The binder covers a patch of strands and loops on a PrcB C-terminal domain-containing protein from Flavobacteriaceae, with a helix at one edge. This surface offers hydrophobic side chains, exposed backbone and several charges.

Target sequence: MKQLLFLSVLLFMACKGGQSNSNDTIQNVPFEEVVSGSQSKIETPQRKIIANQNELESLFKKINSTRSPEISIPKVDFEKHQLAFINMGQTSTGGYTVSVERIEKTDSNVVVHIGGTSPNPGDNVTMALTTPFTLVQFAKQELPIVFEPKVER

The binder is a nanobody, with this starting sequence: EVQLVESGGGLVQPGGSLRLSCAASGFTVSDYYIGWFRQAPGQEREFVAWINGKDGKPYYSDSAKGRFTISRDNAKNTVYLQMNSLKPEDTGVYFCAKLDMSHRSVSNINSWGQGTQVTVSS

In silico complex, binder last:
Amino acid sequence: MKQLLFLSVLLFMACKGGQSNSNDTIQNVPFEEVVSGSQSKIETPQRKIIANQNELESLFKKINSTRSPEISIPKVDFEKHQLAFINMGQTSTGGYTVSVERIEKTDSNVVVHIGGTSPNPGDNVTMALTTPFTLVQFAKQELPIVFEPKVER
Amino acid sequence: EVQLVESGGGLVQPGGSLRLSCAASGFTVSDYYIGWFRQAPGQEREFVAWINGKDGKPYYSDSAKGRFTISRDNAKNTVYLQMNSLKPEDTGVYFCAKLDMSHRSVSNINSWGQGTQVTVSS
């Protein structure tokens, strides 16, 4: 009694029509990944905007605390740019990543949409503590910035 | 010292109204974004409304649009949230906060007051 691997691959094409109305103000904000990795050495979950050089240097001091060679601190013109730092906190295995999927400007907020990957059951993962993180740079925004999903557990 | 003090919460029936106040001292509301947030038990704080203190332009969450109005009174250094057509899902502790203009992020807010309780129940 063999069969059936059923493959429920449902590709949802959310082509809900390209209808635009006169009040559509949602748009994507371009961003660059500055650095990401498995070891920030920051064990608590964090979602922060970095808005000045002192904050950036303090962050890199922690990220570099056990690194040789150190990751170079980028030069940022904070008159025109800002960064978002996303830290998952401590995980019990490897195989986790965190990323920014998109940054969306809405009518009321700029929304940083957080994504990433986690191990599947049966994946071959390292049994090492990690602190997955990403740091992205984007143009300074005038609206308040929020992160989604609000809680990553 | 910088302070934001929330008041005006209470118990109200569904469909009712409340007006919340956020009294500021130690800074001028016209220099900042001032926001209202709410937190139900066991949930994270969520955005309700912003006001740009400089130009008075309001912004709302989807759940607040059409029912809530944020405003300011510069003479009293106070921000208000008029809440109409209240629903049980509006229940929670309501906080105001200022955002500095360099970060503009809820995640960078370093202190929160005690807030004011809003309970919508029949």

Numbering is sequential along each chain and follows no antibody scheme. The binder's CDR3 lies against target Arg47 to Ala51 and Gln141 to Phe147, while CDR2 reaches target Ser108 and Asn109. All structures and effects on binding here are computed, and none has been tested experimentally.

## Design 1: H103R

Variant H103R shows a large predicted loss in affinity relative to the start. In CDR3, His103 rests against target Ile49 and Ala51 and hydrogen-bonds to Glu55. Arginine could in principle pair with that glutamate, but the variant has no reliable modeled pose. Its long side chain and broad tip may not fit.

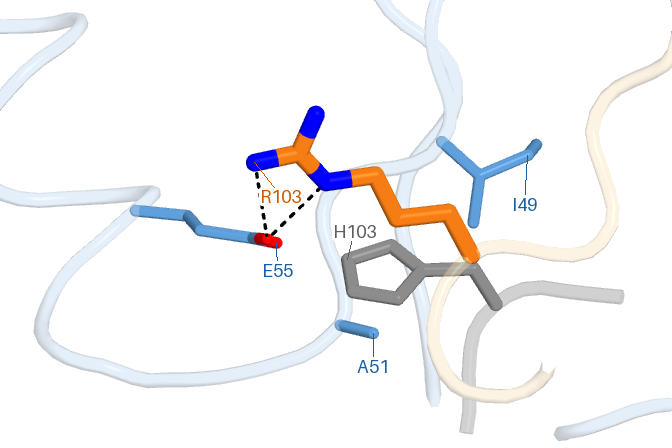
H103R, with the old side chain gray, the new one orange, and target Ile49, Ala51 and Glu55 blue. Each close-up shows one of several predicted models, with close polar atoms joined by dashes; a bond that most other predictions lack is treated as absent in the text.

## Design 2: S107R

Against the running best, still the start, S107R is predicted to make a much poorer binder. Ser107 in CDR3 hydrogen-bonds to the backbone of target Arg47 and touches Phe147. With arginine the binder cannot be placed confidently, perhaps because a site so close to backbone needs a small residue.

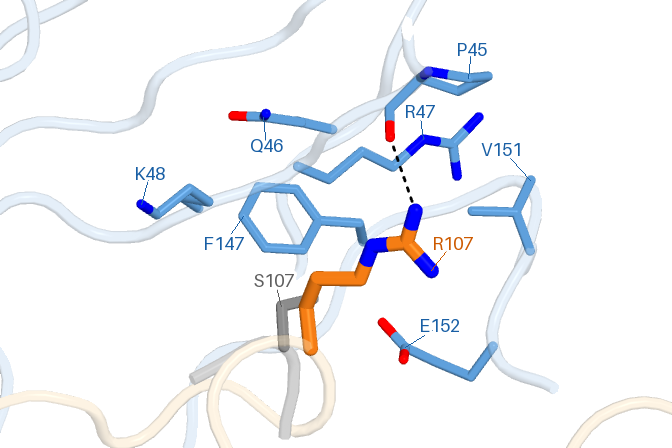
S107R near target Arg47, Lys48 and Phe147.

## Design 3: L99W

For L99W, predicted binding is far lower. Leu99 in CDR3 sits against target Pro144, as do the binder's Tyr33 and Trp50. The variant's pose is uncertain, but a second tryptophan plausibly overcrowds this cluster.

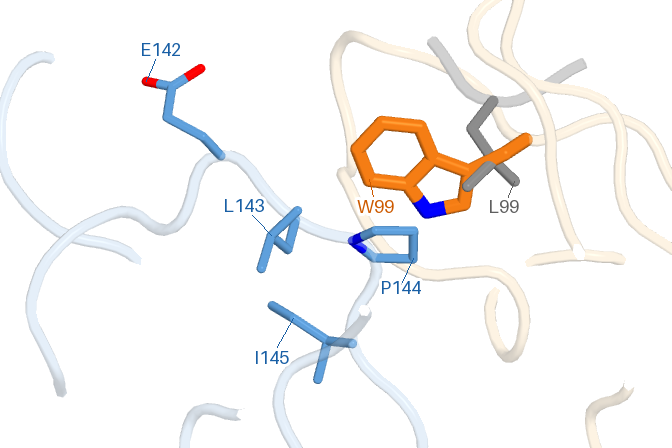
L99W beside target Leu143, Pro144 and Ile145.

## Design 4: Y33F/S102D

The Y33F/S102D change increases the binder's predicted affinity. Phe33 in CDR1 keeps the contact with target Pro144 but lacks the hydroxyl that bonded to the Glu142 backbone. CDR3 position 102 only grazes target Ala51 and Lys140 before and after, and binder Arg104 loses its bond to the target Gln141 backbone. These contacts do not explain the gain, although aspartate might attract the nearby lysine. Both substitutions carry forward.

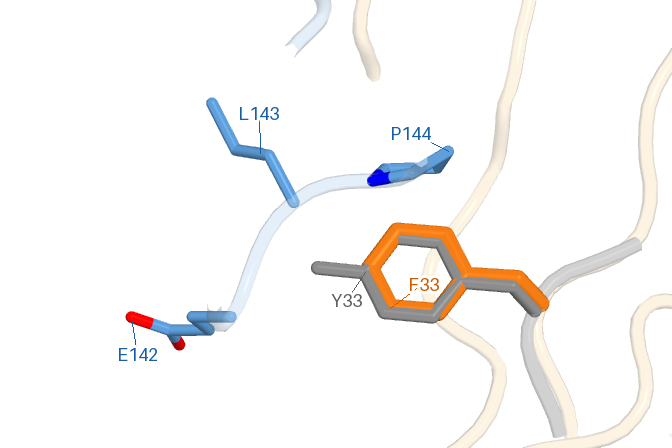
Y33F beside target Glu142, Leu143 and Pro144.

## Design 5: Y59F/R104S/S105D/N108D

Y59F/R104S/S105D/N108D is predicted to bind far more loosely than the running best. Tyr59 in CDR2 had covered target Ser108 and Leu143. In CDR3, Arg104 had engaged target Glu142 and Ile145, while the binder's Ser105 and Asn108 met target Ile49. No dependable pose emerges, and the loss cannot be assigned to one substitution.

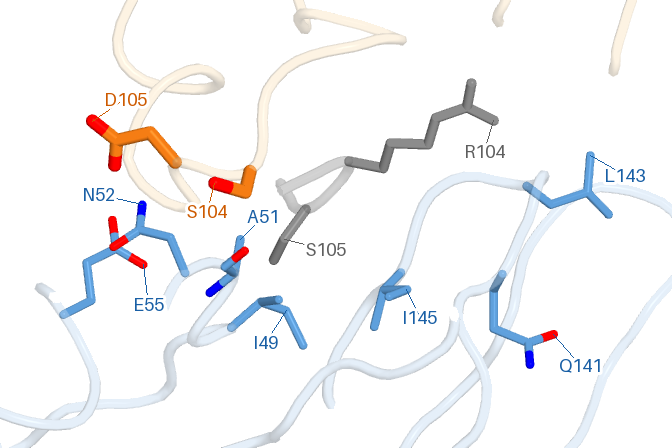
R104S and S105D laid onto the earlier pose, near target Ile49, Gln141 and Ile145.

## Design 6: D102P/H103Y

Variant D102P/H103Y shows a large loss in computed affinity and no trustworthy pose. Binder Asp102 hardly touched the target, whereas His103 bonded to target Glu55. Proline may distort CDR3, or tyrosine may be too large for the histidine's place.

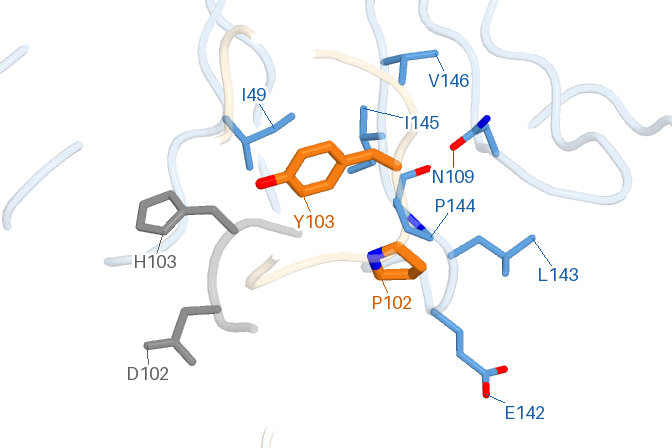
H103Y and D102P laid onto the earlier pose, with target Ile49, Pro144 and Ile145.

## Design 7: F33L

Against the running best, F33L is predicted to make a poorer binder. Both side chains touch target Pro144, so the difference may lie in the quality of that contact. A flat aromatic face generally stacks on a proline ring better than branched leucine does.

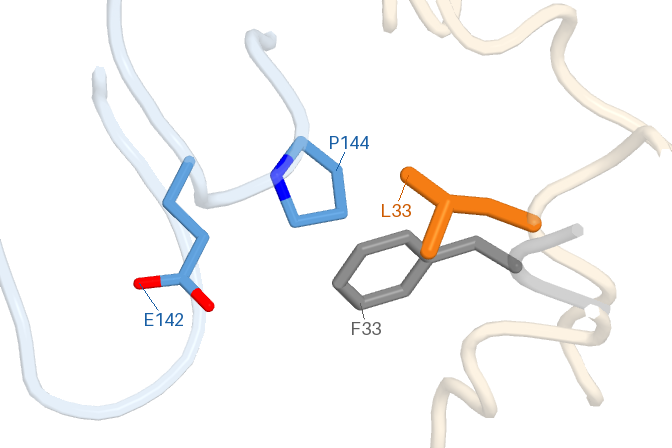
F33L beside target Glu142 and Pro144.

## Design 8: P58T/H103K/S105D/V106I

For P58T/H103K/S105D/V106I, predicted binding is higher. Lys103 forms a salt bridge with target Glu55 where histidine made a hydrogen bond. Asp105 stays against target Ile49 and adds a bond to its backbone. Ile106 keeps the backbone pairing with target Ile145 and spreads its packing from Val146 to Pro144 and Ile145. CDR2 position 58 makes no lasting contact either way.

Elsewhere, binder Arg104 gains bonds to the target backbone, while binder Ser107 loses its bond to target Arg47. The new polar contacts plausibly help, but none is tested alone. All four substitutions carry forward.

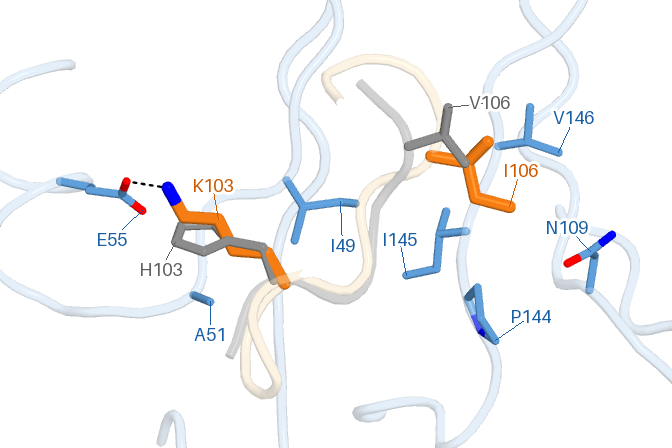
H103K and V106I with target Ile49, Glu55, Ile145 and Val146.

## Design 9: F33Y/Y59Q

The F33Y/Y59Q change sharply decreases predicted affinity and leaves the pose unresolved. Binder Phe33 had rested on target Pro144, and binder Tyr59 on target Ser108 and Leu143. Flexible, polar glutamine may be a poor replacement for a ring's broad packing surface.

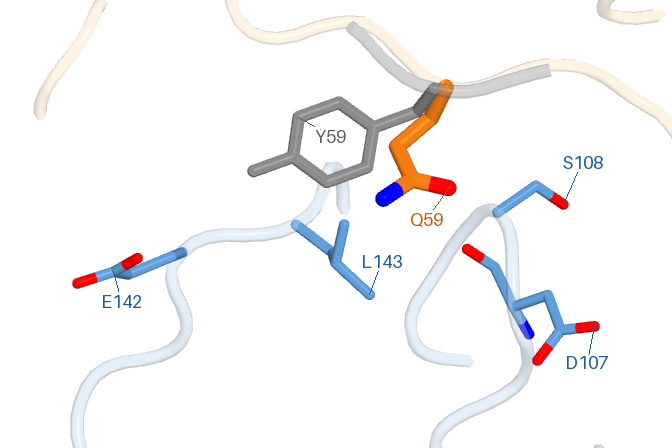
Y59Q near target Asp107, Ser108 and Leu143.

## Design 10: F33Y

F33Y alone is predicted to bind about as tightly as the running best. Tyrosine keeps the contact with target Pro144 and restores the bond to the Glu142 backbone, which may only repay the cost of taking the hydroxyl out of water. This points to Y59Q as the damaging substitution in design 9. Phe33 stays.

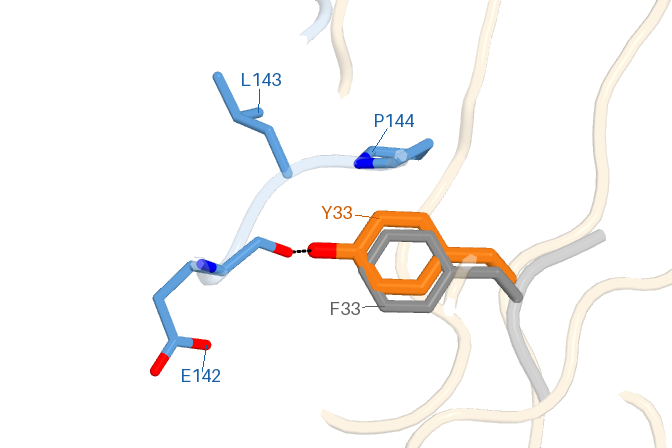
F33Y beside target Glu142, Leu143 and Pro144.

## Design 11: I106V

Variant I106V shows a predicted gain in affinity. Valine keeps the same packing against target Pro144, Ile145 and Val146 and the same backbone pairing, while binder Asp102 and Arg104 lose some packing. The contacts do not explain the gain, though the smaller side chain may fit with less strain. Val106 carries forward, and design 8 seems to have improved despite its isoleucine.

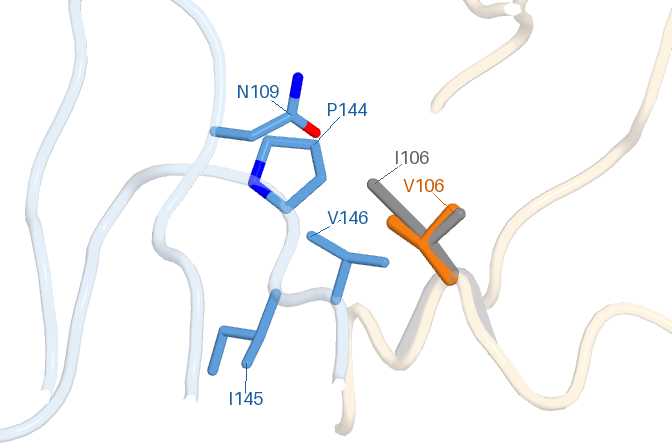
I106V against target Pro144, Ile145 and Val146.

## Design 12: W50T

Against the running best, W50T is predicted to make a much poorer binder. Trp50 in CDR2 both hydrogen-bonds to target Asn109 and leans on Pro144. Threonine is probably too short for either role, and no convincing pose remains.

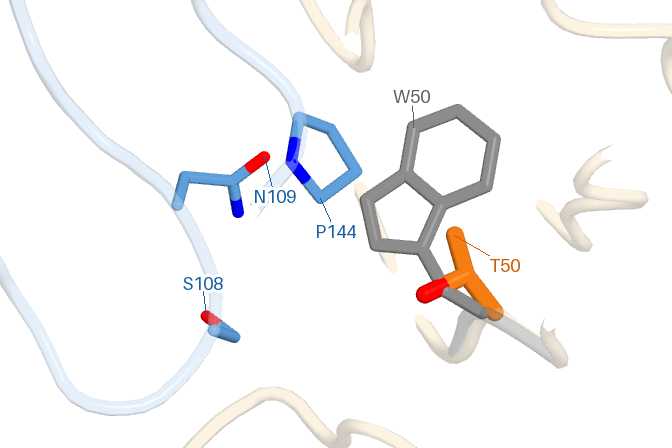
W50T laid onto the earlier pose, near target Ser108, Asn109 and Pro144.

## Design 13: F33Y/K103Y/V106I/N108D

For F33Y/K103Y/V106I/N108D, predicted binding is far lower, and the pose is uncertain. Tyr103 cannot form a salt bridge with target Glu55, and binder Asp108 lacks the amide of the asparagine that bonded to the target Arg47 backbone. Either could add to the cost of Ile106, whereas F33Y alone was neutral.

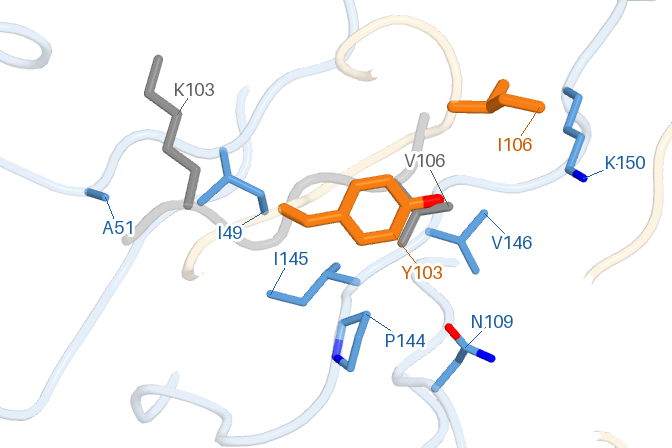
K103Y and V106I laid onto the earlier pose, with target Ile49, Ala51 and Val146.

## Design 14: Y32T/D102N/K103Y/V106I

The Y32T/D102N/K103Y/V106I change greatly decreases expected affinity, with no reliable pose. Tyr32 in CDR1 and Asp102 in CDR3 had little or no contact with the target. Replacing the lysine that paired with target Glu55 is again a suspect, though isoleucine or altered loop shapes could contribute.

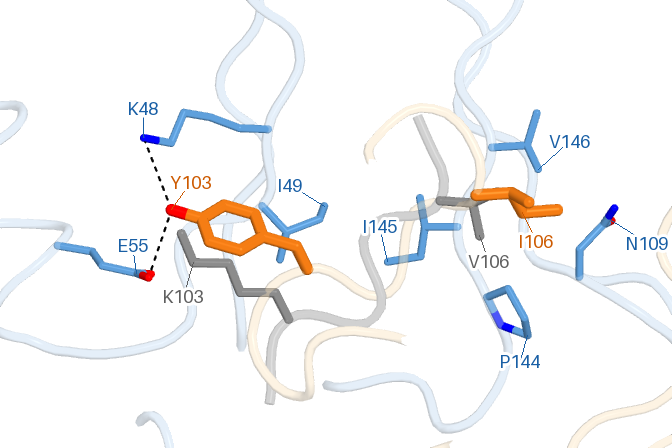
V106I and K103Y with target Ile49, Glu55 and Val146.

## Design 15: R104N

R104N is predicted to bind more loosely than the running best. Arg104 lay along target Glu142 and Leu143. Asparagine gives up that packing, keeps the bonds to target Gln141 and Ile145, and adds others to Gln82 and Leu143. Binder Asp102 gains a salt bridge with target Lys140, but binder Trp50 loses its bond to target Asn109 and binder Val106 packs less widely. The added polar contacts apparently do not make up for these losses.

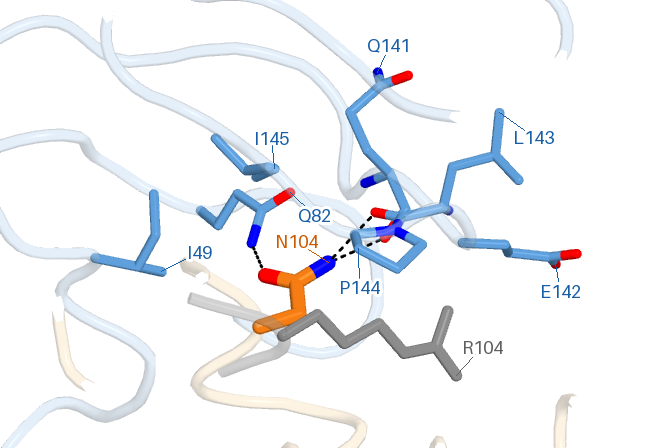
R104N among target Gln82, Gln141, Glu142 and Leu143.

## Design 16: F33K/K103Y/R104W/D105W

Variant F33K/K103Y/R104W/D105W shows a large predicted loss in affinity and cannot be placed with confidence. It removes the ring on target Pro144 and the charge facing target Glu55, and puts tryptophans where the binder bonded to the backbone of target Gln141 and Ile49. Lost contacts and crowding are both plausible causes.

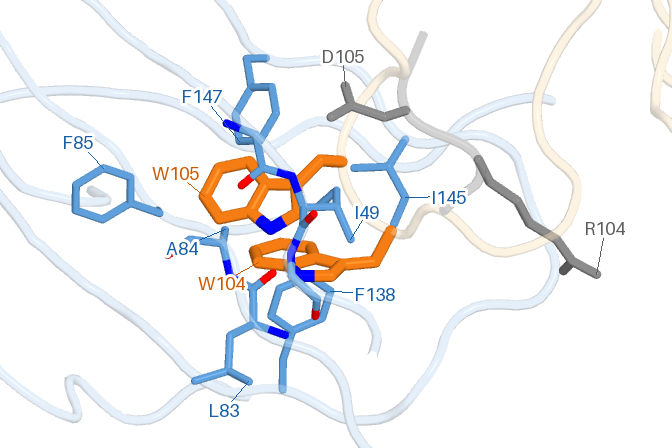
R104W and D105W laid onto the earlier pose, near target Ile49, Ile145 and Phe147.

## Design 17: D55S/D102N/K103H/N110D

Against the running best, D55S/D102N/K103H/N110D is predicted to make a poorer binder. His103 touches target Ala51 but reduces the Glu55 salt bridge to a hydrogen bond. Binder positions 55 and 110 make no stable contact, and 102 still only brushes target Ala51. The lost charge pair is the simplest explanation, though it is not isolated.

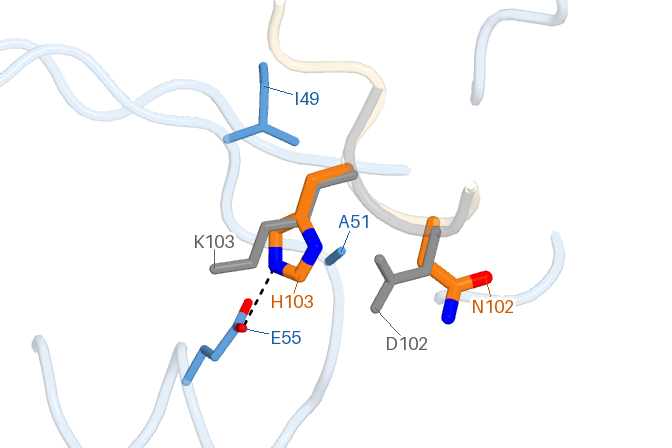
K103H and D102N near target Ile49, Ala51 and Glu55.

## Design 18: V106M/S107M

For V106M/S107M, predicted binding is far lower. Binder Val106 and Ser107 had lain along the target strand, bonding to the backbone of Ile145 and Phe147 respectively. The variant has no dependable pose, perhaps because two long methionines push CDR3 off that strand.

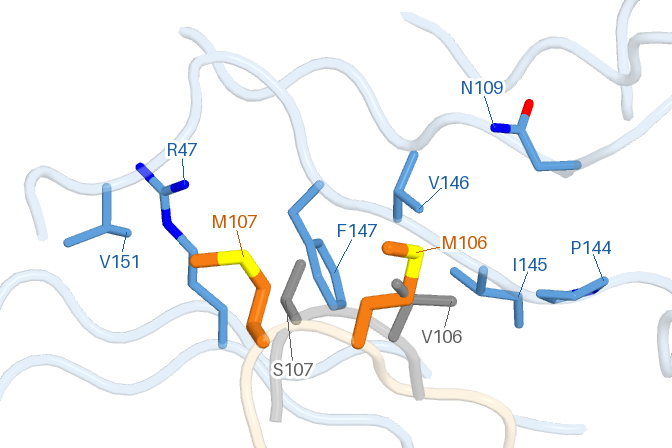
V106M and S107M with target Arg47, Ile145, Val146 and Phe147.

## What the predictions favor

The best design overall is design 11, which carries Y33F/P58T/S102D/H103K/S105D and is predicted to bind far better than the start.

Final sequence: EVQLVESGGGLVQPGGSLRLSCAASGFTVSDYFIGWFRQAPGQEREFVAWINGKDGKTYYSDSAKGRFTISRDNAKNTVYLQMNSLKPEDTGVYFCAKLDMDKRDVSNINSWGQGTQVTVSS

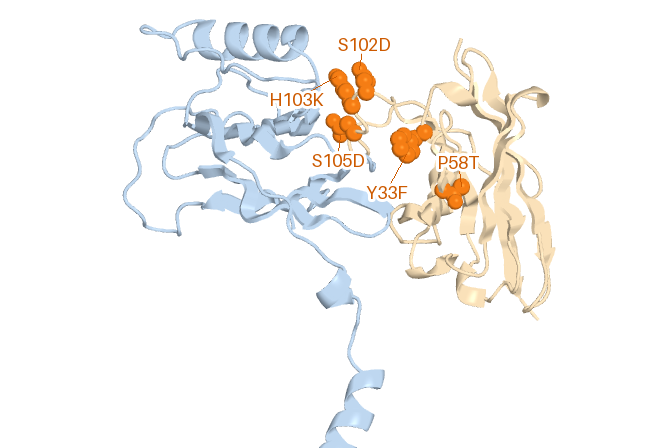
The final complex, with the target pale blue, the binder pale orange, and side chains that differ from the start as orange spheres.

The predictions favor a hydrophobic cluster around target Pro144, built from phenylalanine or tyrosine at binder position 33, tryptophan at 50 and leucine at 99. Beside it, binder Tyr59 covers target Ser108 and Leu143.

In CDR3, they favor arginine at 104 along the target loop, followed by compact Val106 and Ser107 against the target strand. Lysine at 103 facing target Glu55 and aspartate at 105 against target Ile49 also appear favorable, although that evidence comes from combined substitutions.

The changes to avoid are added bulk at binder positions 99, 106 and 107, loss of the rings at 33, 50 and 59, and a shorter side chain at 104. At 103, arginine fares badly despite its charge, as does every combination containing tyrosine there. On this surface, extra hydrogen bonds alone do not ensure better predicted binding, and the fit of each side chain appears to matter at least as much.